The target is an HPr domain-containing protein from Bacillota.

Target sequence: MSEEKALVTIRNDVIHFRPIARLKDLGRKLDVDIYLSYQGETFSISSIIAITAWELQRGCQIEVLVRGTGDVSSELRTIVAFVEGGWGE

Starting minibinder sequence: GYIVVFIFRDLSDSKPEFRPSPVFDSFKEAKKKVKKTIKDFLGKNYEKLSKDIEKLDKKENDLGVKEVIRVKGKDDDGNEKSIIAIIIELN

Folding the sequences together gives this model.
């Protein structure tokens, strides 16, 4: 198992349910586990309701952790780009 | 059946409150509970507040979420509050 992490800043006005569901789908597609941390709380991307309750807004900073069986550097870069690009809107 | 997961937030406080509903026989009954709960939480002016509604189908999630309703605004006492209602179709 390897893992890598990055700090990202939310650019959307607010992150609702559908963007979180899209990130979960991206993690499945890339065959990695995704965890998000915000203000001392950490949830798997599968915990969509809990993450929805964060009501992440523009300027919030979160930590993205990616875990997989091999080198996950490219997967993390893809996920960071997705998040910083607006979560698929 | 249907359930609703409510997320209540007083924006002066740090922690949301999660509250599941009983099971309803229909989507219409679940929606009625949502309306009543929002009115109880935000007060008599809730009808004038903007609602943000996400409608979903099964291809968009594996939880069975059909609708997410979010309302943010001031209650009757002027306190900034937020409520999220997540309607889930069981089965």
């Amino acid at each position: 198992m390897s893992e890598e992490k990055a700090l990202v800043t939310i650019r959307n006005d607010v992150i609702h349910f559908r963007p979180i569901a899209r990130l979960k789908d991206l993690g499945r597609k890339l065959d990695v586990d995704i965890y998000l941390s915000y203000q001392g709380e950490t949830f798997s991307i599968s915990s969509i309701i809990a993450i929805t309750a964060w009501e992440l807004q523009r300027g919030c900073q979160i930590e993205v952790l990616v875990r997989g069986t091999g080198d996950v550097s490219s997967e993390l870069r893809t996920i960071v780009a997705f998040v910083e690009g607006g979560w698929g809107e | 059946g249907y359930i609703v997961v409510f997320i209540f937030r007083d924006l002066s406080d740090s922690k949301p409150e999660f509250r599941p509903s009983p099971v309803f026989d229909s989507f219409k009954e679940a929606k009625k509970k949502v309306k009543k709960t929002i009115k109880d939480f935000l007060g008599k002016n809730y009808e004038k507040l903007s609602k943000d509604i996400e409608k979903l189908d099964k291809k968009e999630n594996d939880l069975g979420v059909k609708e997410v309703i979010r309302v943010k605004g001031k209650d009757d006492d002027g306190n900034e509050k937020s409520i999220i209602a997540i309607i889930i179709e069981l089965n």

All structures here are computed, and each outcome is a prediction from the modelled interface rather than a measurement.

The first candidate swaps binder Asp52 to Phe and Leu56 to Ile, both on strand 3, and is predicted to bind about as well as its parent, the starting design. Asp52 hydrogen-bonds to target His16, whereas Phe packs against it, apparently an even trade. Ile56 keeps the hydrophobic contact that Leu makes with target Phe17. Neither swap is carried forward.

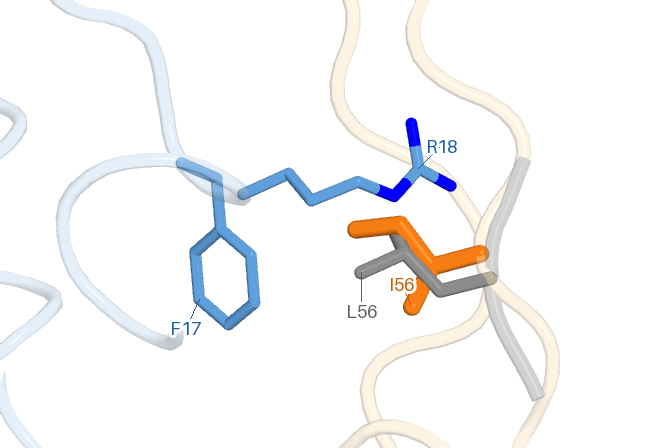
Binder Leu56 to Ile beside target Phe17 and Arg18, with the old side chain gray, the new one orange and the target's residues blue. The close-ups each come from a single predicted structure, whose polar contacts are dashed; some don't hold up in repeat predictions, and the text doesn't count them.

Swapping binder Glu54 to Arg, also on strand 3, makes predicted binding far worse. Glu54 lies against target His16 and Phe17 and hydrogen-bonds to the backbone of Phe17 and Arg18. A carboxylate can accept hydrogen bonds from backbone NH groups, while the positively charged end of Arg cannot. That mismatch probably explains why the candidate has no reliable placement on the target.

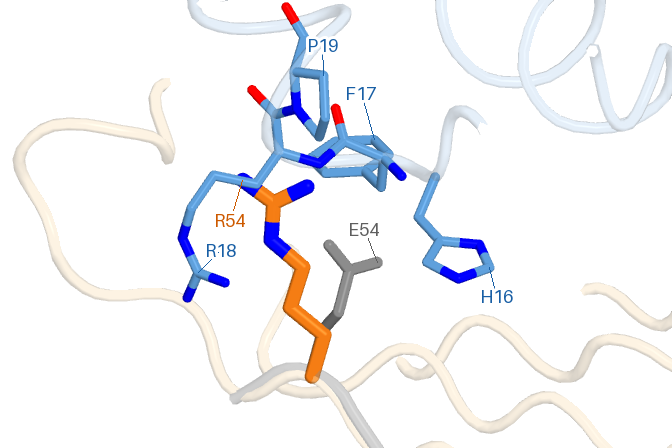
Binder Glu54 to Arg, laid onto the parent's pose, with target His16, Phe17, Arg18 and Pro19.

With Glu54 to Asn and Leu56 to Pro, the binder is predicted to bind far worse. Its position becomes uncertain, so only the parent's contacts offer clues. Asn is neutral and shorter than Glu, and may not reach the target backbone. Pro lacks the backbone NH used in strand pairing and removes the Leu that rests on target Phe17. Either swap could be responsible.

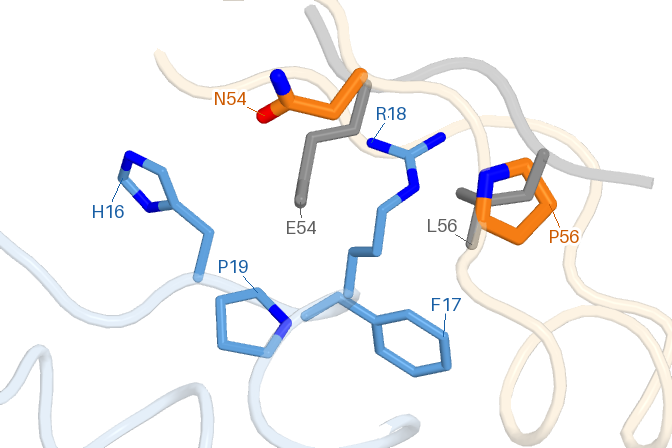
Binder Glu54 to Asn and Leu56 to Pro, overlaid on the parent's pose near target His16 through Pro19.

The next candidate pairs binder Arg9 to Gln on strand 1 with Phe18 to Met on strand 2, and its predicted binding is much worse. In the parent, Arg9 hydrogen-bonds to the backbone of target Ala53, while Phe18 covers target Ile49 and Ala53. Gln has less reach, and Met replaces a broad ring with a flexible chain. Both could loosen the hold on this target helix, though no dependable complex emerges to show how.

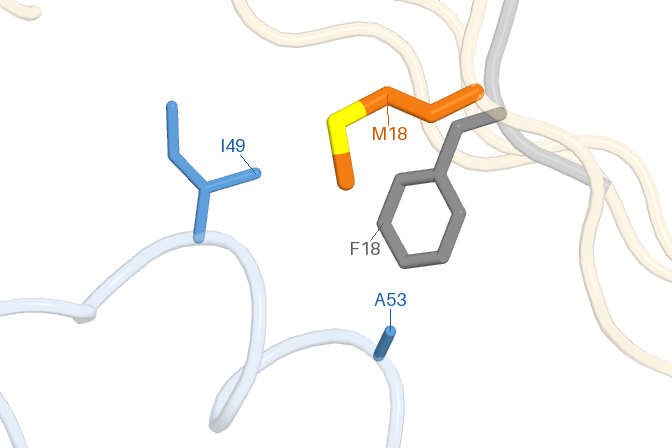
Binder Phe18 to Met beside target Ile49 and Ala53.

Binder Lys55 to Leu on strand 3, together with Ile84 to Leu on strand 5, is predicted to bind far worse. Lys55 hydrogen-bonds to target Arg18 through its own backbone, which Leu could also do, and Ile84 packs against target Glu55 with a side chain the same size as Leu. These contacts do not readily explain why the candidate lacks a convincing bound arrangement.

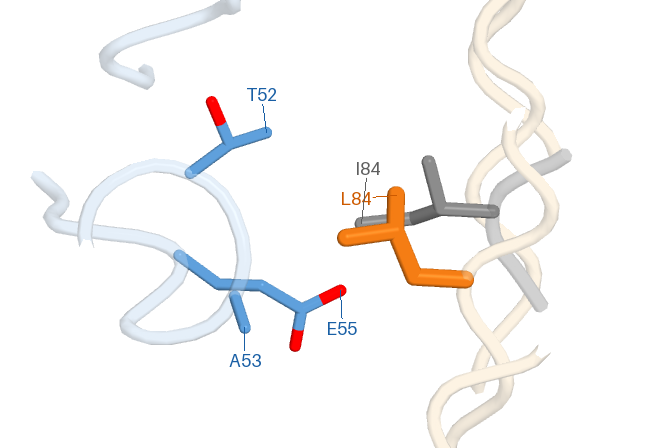
Binder Ile84 to Leu near target Thr52, Ala53 and Glu55.

A candidate combining binder Ile7 to Trp, Lys55 to Arg, Asp62 to Arg and Val65 to Arg is also expected to bind far worse. It cannot be placed with confidence, and several causes are plausible. Trp may be too bulky where Ile7 meets target Ala53. Arg62 turns a loop's salt bridge with target Lys24 into a pairing of like charges, and Arg65 puts charge where Val touches target Phe17. Arg55 could in principle keep the backbone bond to target Arg18.

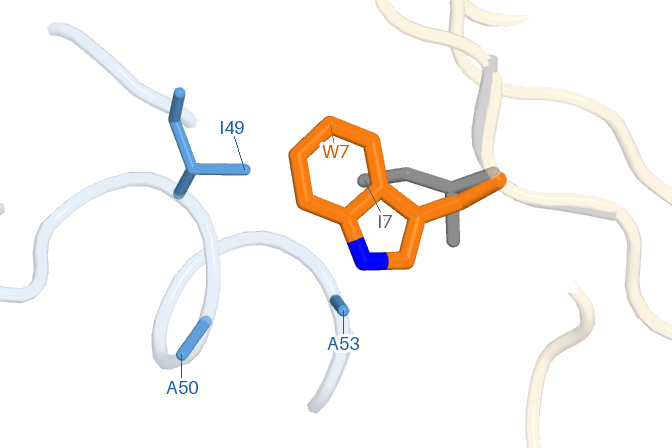
Binder Ile7 to Trp, laid onto the parent's pose, with target Ile49, Ala50 and Ala53.

On its own, the binder loop swap Val65 to Leu gives far worse predicted binding. Val65 joins binder Leu56 and Val68 in packing around target Phe17, and with Leu there the complex is no longer well defined. Leu is also hydrophobic, but it is longer and branches farther from the backbone, which suggests that this spot depends on shape.

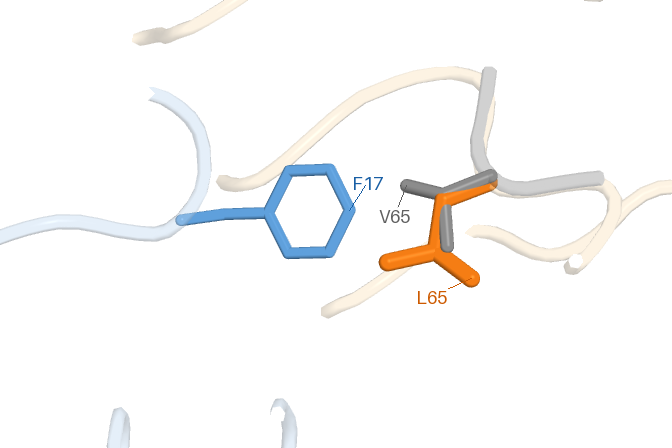
Binder Val65 to Leu beside target Phe17.

The next candidate swaps binder Pro20 to Leu, Val23 to Ile, Asp52 to Ser and Arg70 to Asn, and is predicted to bind better. Positions 20 and 23 have no consistent target contact before or after. Ser52 only grazes target His16, giving up the hydrogen bond that Asp makes. On strand 4, Asn70 hydrogen-bonds to and packs against that histidine as Arg does, but no longer touches target Glu55. Elsewhere, binder Ile84 gains packing with target Thr52, and binder Asn61 leaves target Phe17. Smaller neutral residues may suit the surroundings of the histidine, though no single swap can be credited here. This candidate becomes the parent, with all four swaps.

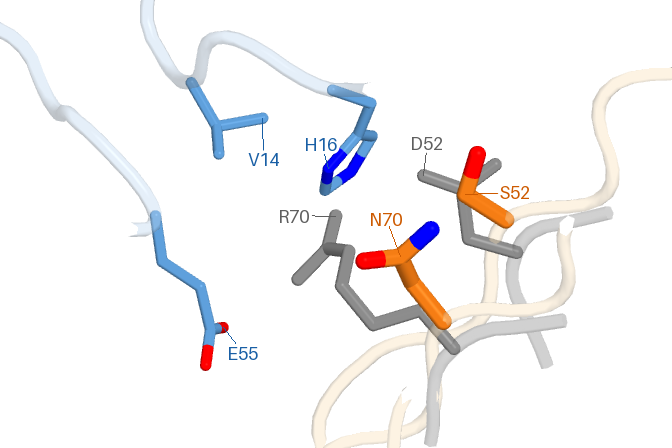
Binder Arg70 to Asn and Asp52 to Ser with target Val14, His16 and Glu55.

Against this new parent, binder Ile7 to Thr, Ser52 to Tyr, Glu54 to Asp and Glu60 to Gln together make predicted binding far worse. Asp54 keeps its charge but is a carbon shorter, so it may miss the backbone of target Phe17 and Arg18. Gln60 cannot form the salt bridge that Glu makes with target Arg18. Thr7 brings polarity to target Ala53, and Tyr52 adds bulk near target His16. With no trustworthy placement, each remains only a possible cause.

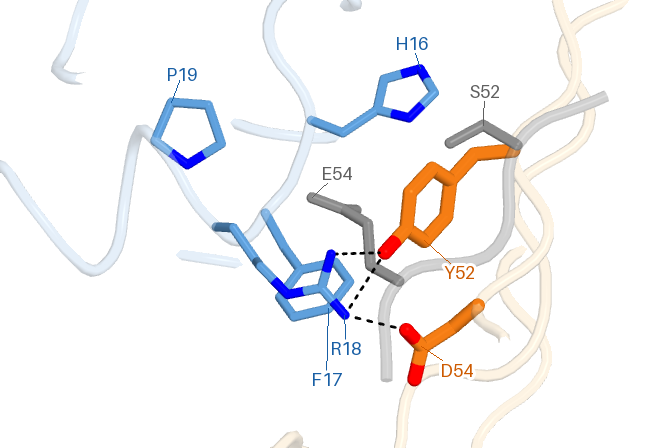
Binder Glu54 to Asp and Ser52 to Tyr near target His16 through Pro19.

Swapping binder Val65 to Ser yields a candidate predicted to bind far worse. Small, polar Ser offers little of the hydrophobic surface that Val presents to target Phe17, and the binder finds no clear position. Taken with the Leu result, this suggests that the site needs both nonpolar character and a close fit.

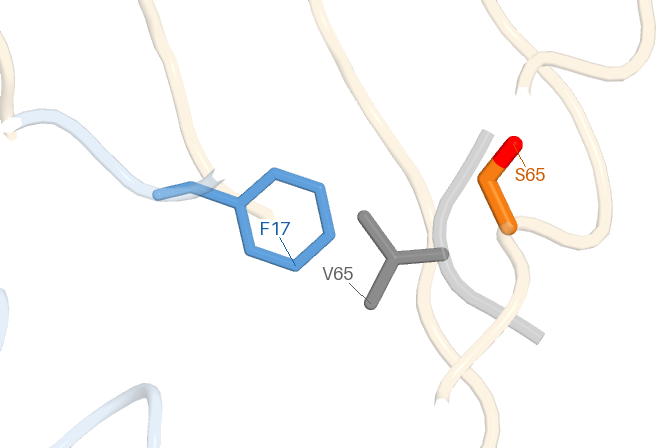
Binder Val65 to Ser beside target Phe17.

With Leu11 to Ala, in a loop, the binder is predicted to bind better. Neither residue makes lasting contact with the target, so the contacts do not explain the gain, although an indirect effect on the loop is possible. Ala11 is carried forward in the new parent.

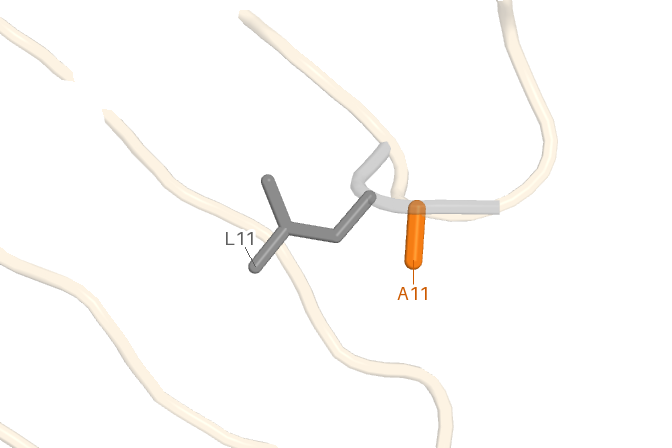
Binder Leu11 to Ala, with no target residue close enough to draw.

Binder Arg9 to Lys, along with Ser14 to Thr in a loop, gives better predicted binding. Lys keeps what Arg does in the current parent: a hydrogen bond to the backbone of target Ala53 and a salt bridge with target Glu55. Position 14 has no stable target contact either way. Binder Phe18 also regains its packing against target Ile49, present at the start but missing in the parent. A subtle adjustment against this helix may be the benefit, and either swap could cause it. Both pass into the new parent.

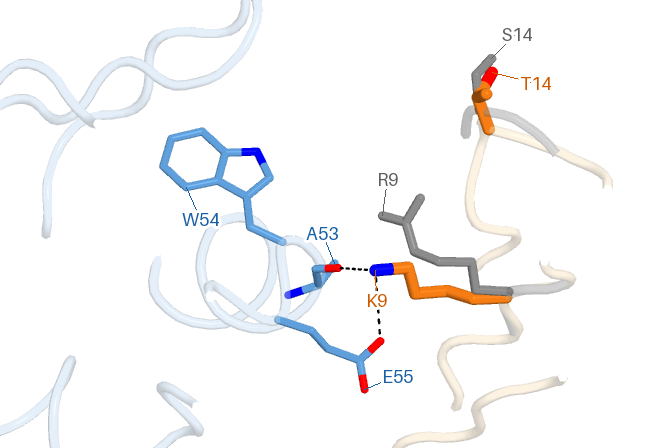
Binder Arg9 to Lys and Ser14 to Thr with target Ala53, Trp54 and Glu55.

A candidate with binder Lys9 to Glu, Glu60 to Tyr, Val65 to Phe and Ser82 to Tyr is predicted to bind much worse. Glu9 would face the like charge of target Glu55, and Tyr60 gives up the salt bridge with target Arg18. Large rings also replace Val65 at target Phe17 and Ser82, which hydrogen-bonds to target Glu55. Lost charge pairing, crowding or both could explain why its placement is unresolved.

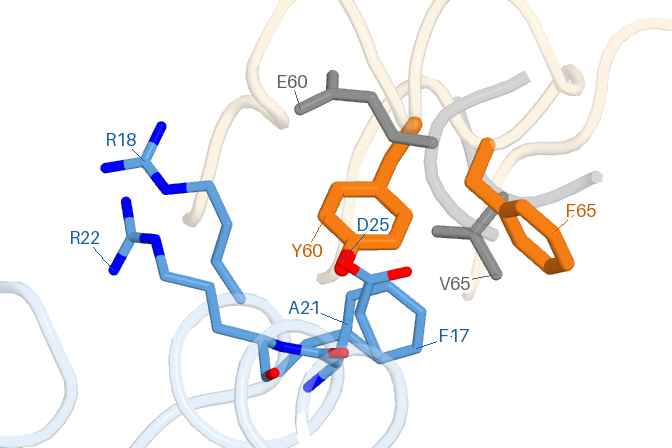
Binder Glu60 to Tyr and Val65 to Phe near target Phe17, Arg18, Ala21, Arg22 and Asp25.

When binder Lys9 to Trp, Pro16 to Lys, Phe18 to Tyr and Lys55 to Ala are combined, predicted binding is far worse. Trp9 cannot keep the salt bridge with target Glu55, and Tyr18 brings a hydroxyl to nonpolar target Ile49 and Ala53. Pro16 only brushes target Ala53 but may stiffen its loop, while Ala55 retains the backbone that bonds to target Arg18 in the parent. The modelled complex is too uncertain to separate these effects.

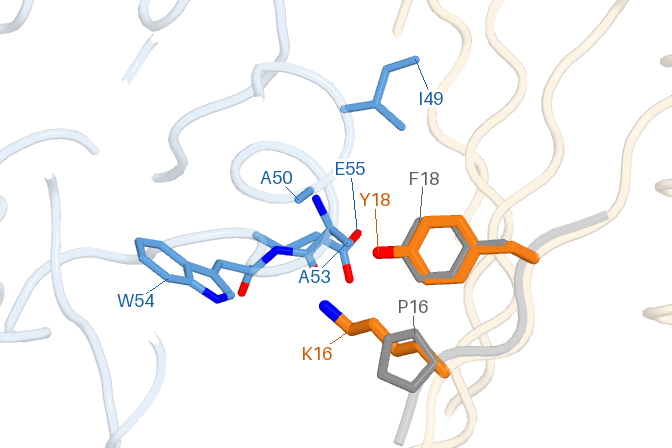
Binder Phe18 to Tyr and Pro16 to Lys, overlaid on the parent's pose near target Ile49, Ala50, Ala53, Trp54 and Glu55.

The neighbouring binder swaps Glu54 to Phe and Lys55 to Tyr are predicted to make binding far worse. Phe might pack against target His16 or Phe17, but its ring cannot replace the hydrogen bonds from Glu to the target backbone. The absence of a reliable complex fits the other Glu54 replacements, though Tyr55 may contribute.

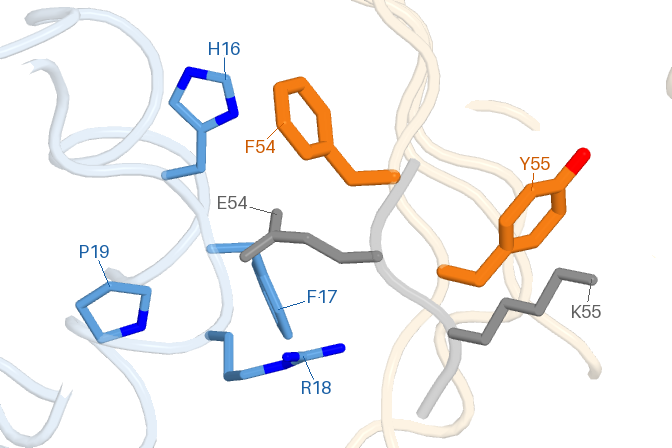
Binder Glu54 to Phe and Lys55 to Tyr with target His16 through Pro19.

Swapping binder Asn70 to Arg restores the starting residue, and the candidate is predicted to bind far worse. Arg still packs against target His16 but loses the hydrogen bond to it, adding packing and a salt bridge with target Glu55. Binder Lys9 also gains packing with that glutamate, binder Ser52 hydrogen-bonds to the histidine, and binder Asn61 returns to target Phe17. Added contacts therefore need not improve a prediction, and these do not account for the drop. The single swap does show that Asn is favored in this parent, and hints that it contributed to the earlier four-swap gain.

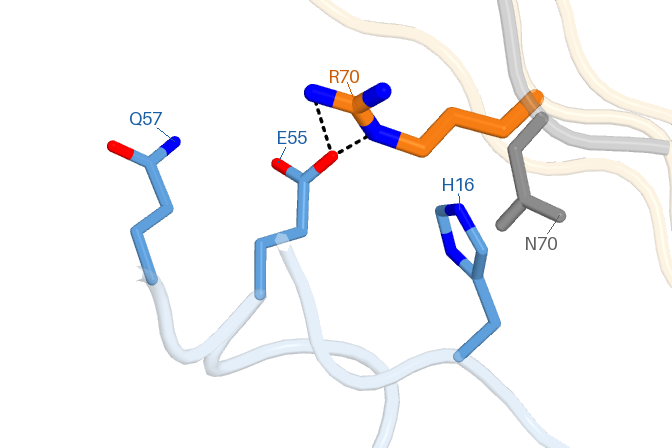
Binder Asn70 to Arg beside target His16, Glu55 and Gln57.

Binder Lys55 to Asp with Val65 to Ile is expected to bind far worse. Asp reverses the charge and tends to suit strands poorly, which might disturb the backbone bond to target Arg18. Ile branches like Val but adds a carbon next to target Phe17. The candidate has no well-defined placement, consistent with a tight fit at position 65, although neither swap is tested alone.

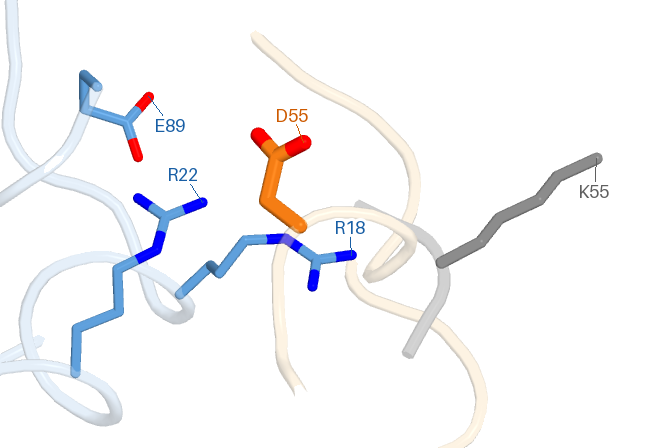
Binder Lys55 to Asp, laid onto the parent's pose, with target Arg18, Arg22 and Glu89.

The best design overall carries Arg9 to Lys, Leu11 to Ala, Ser14 to Thr, Pro20 to Leu, Val23 to Ile, Asp52 to Ser and Arg70 to Asn. It is predicted to bind far better than the starting design, and its interface is modelled with confidence.

Final minibinder sequence: GYIVVFIFKDASDTKPEFRLSPIFDSFKEAKKKVKKTIKDFLGKNYEKLSKSIEKLDKKENDLGVKEVINVKGKDDDGNEKSIIAIIIELN

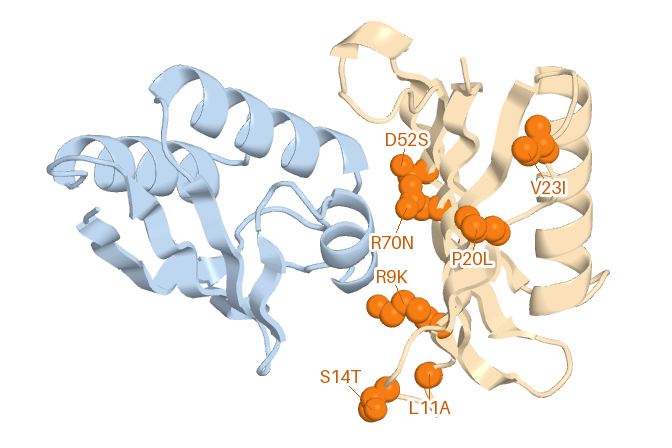
The whole final complex, with the target pale blue, the binder pale orange and side chains that differ from the start as orange spheres.

The predictions favor a binder that closely fits target His16, Phe17 and Arg18. Binder position 54 wants Glu, probably for its reach and its ability to accept backbone hydrogen bonds. Binder Leu56, Val65 and Val68 supply aliphatic packing around target Phe17. Ile appears tolerated at 56, but at 65 both larger Leu and polar Ser are strongly disfavored. Beside target His16, compact, neutral Asn is preferred to Arg at binder position 70.

Along target Ile49, Thr52 and Ala53, the favored design presents a hydrophobic face made of binder Val5, Ile7, Phe18, Leu63, Ile84 and Ile86. Polar partners complete the modelled interface: binder Glu60 with target Arg18, binder Asp62 with target Lys24, and binder Lys9 and Ser82 with target Glu55. Binder Lys55 also seems worth keeping, although its contact is through the backbone and it is only ever replaced alongside other residues.

The predictions argue most directly against replacing binder Glu54, Val65 or Asn70. Less certainly, because those swaps come in groups, they disfavor removing or reversing paired charges and putting bulky rings where small residues meet the target. They also leave room for gains away from the contact surface, as binder Ala11 shows.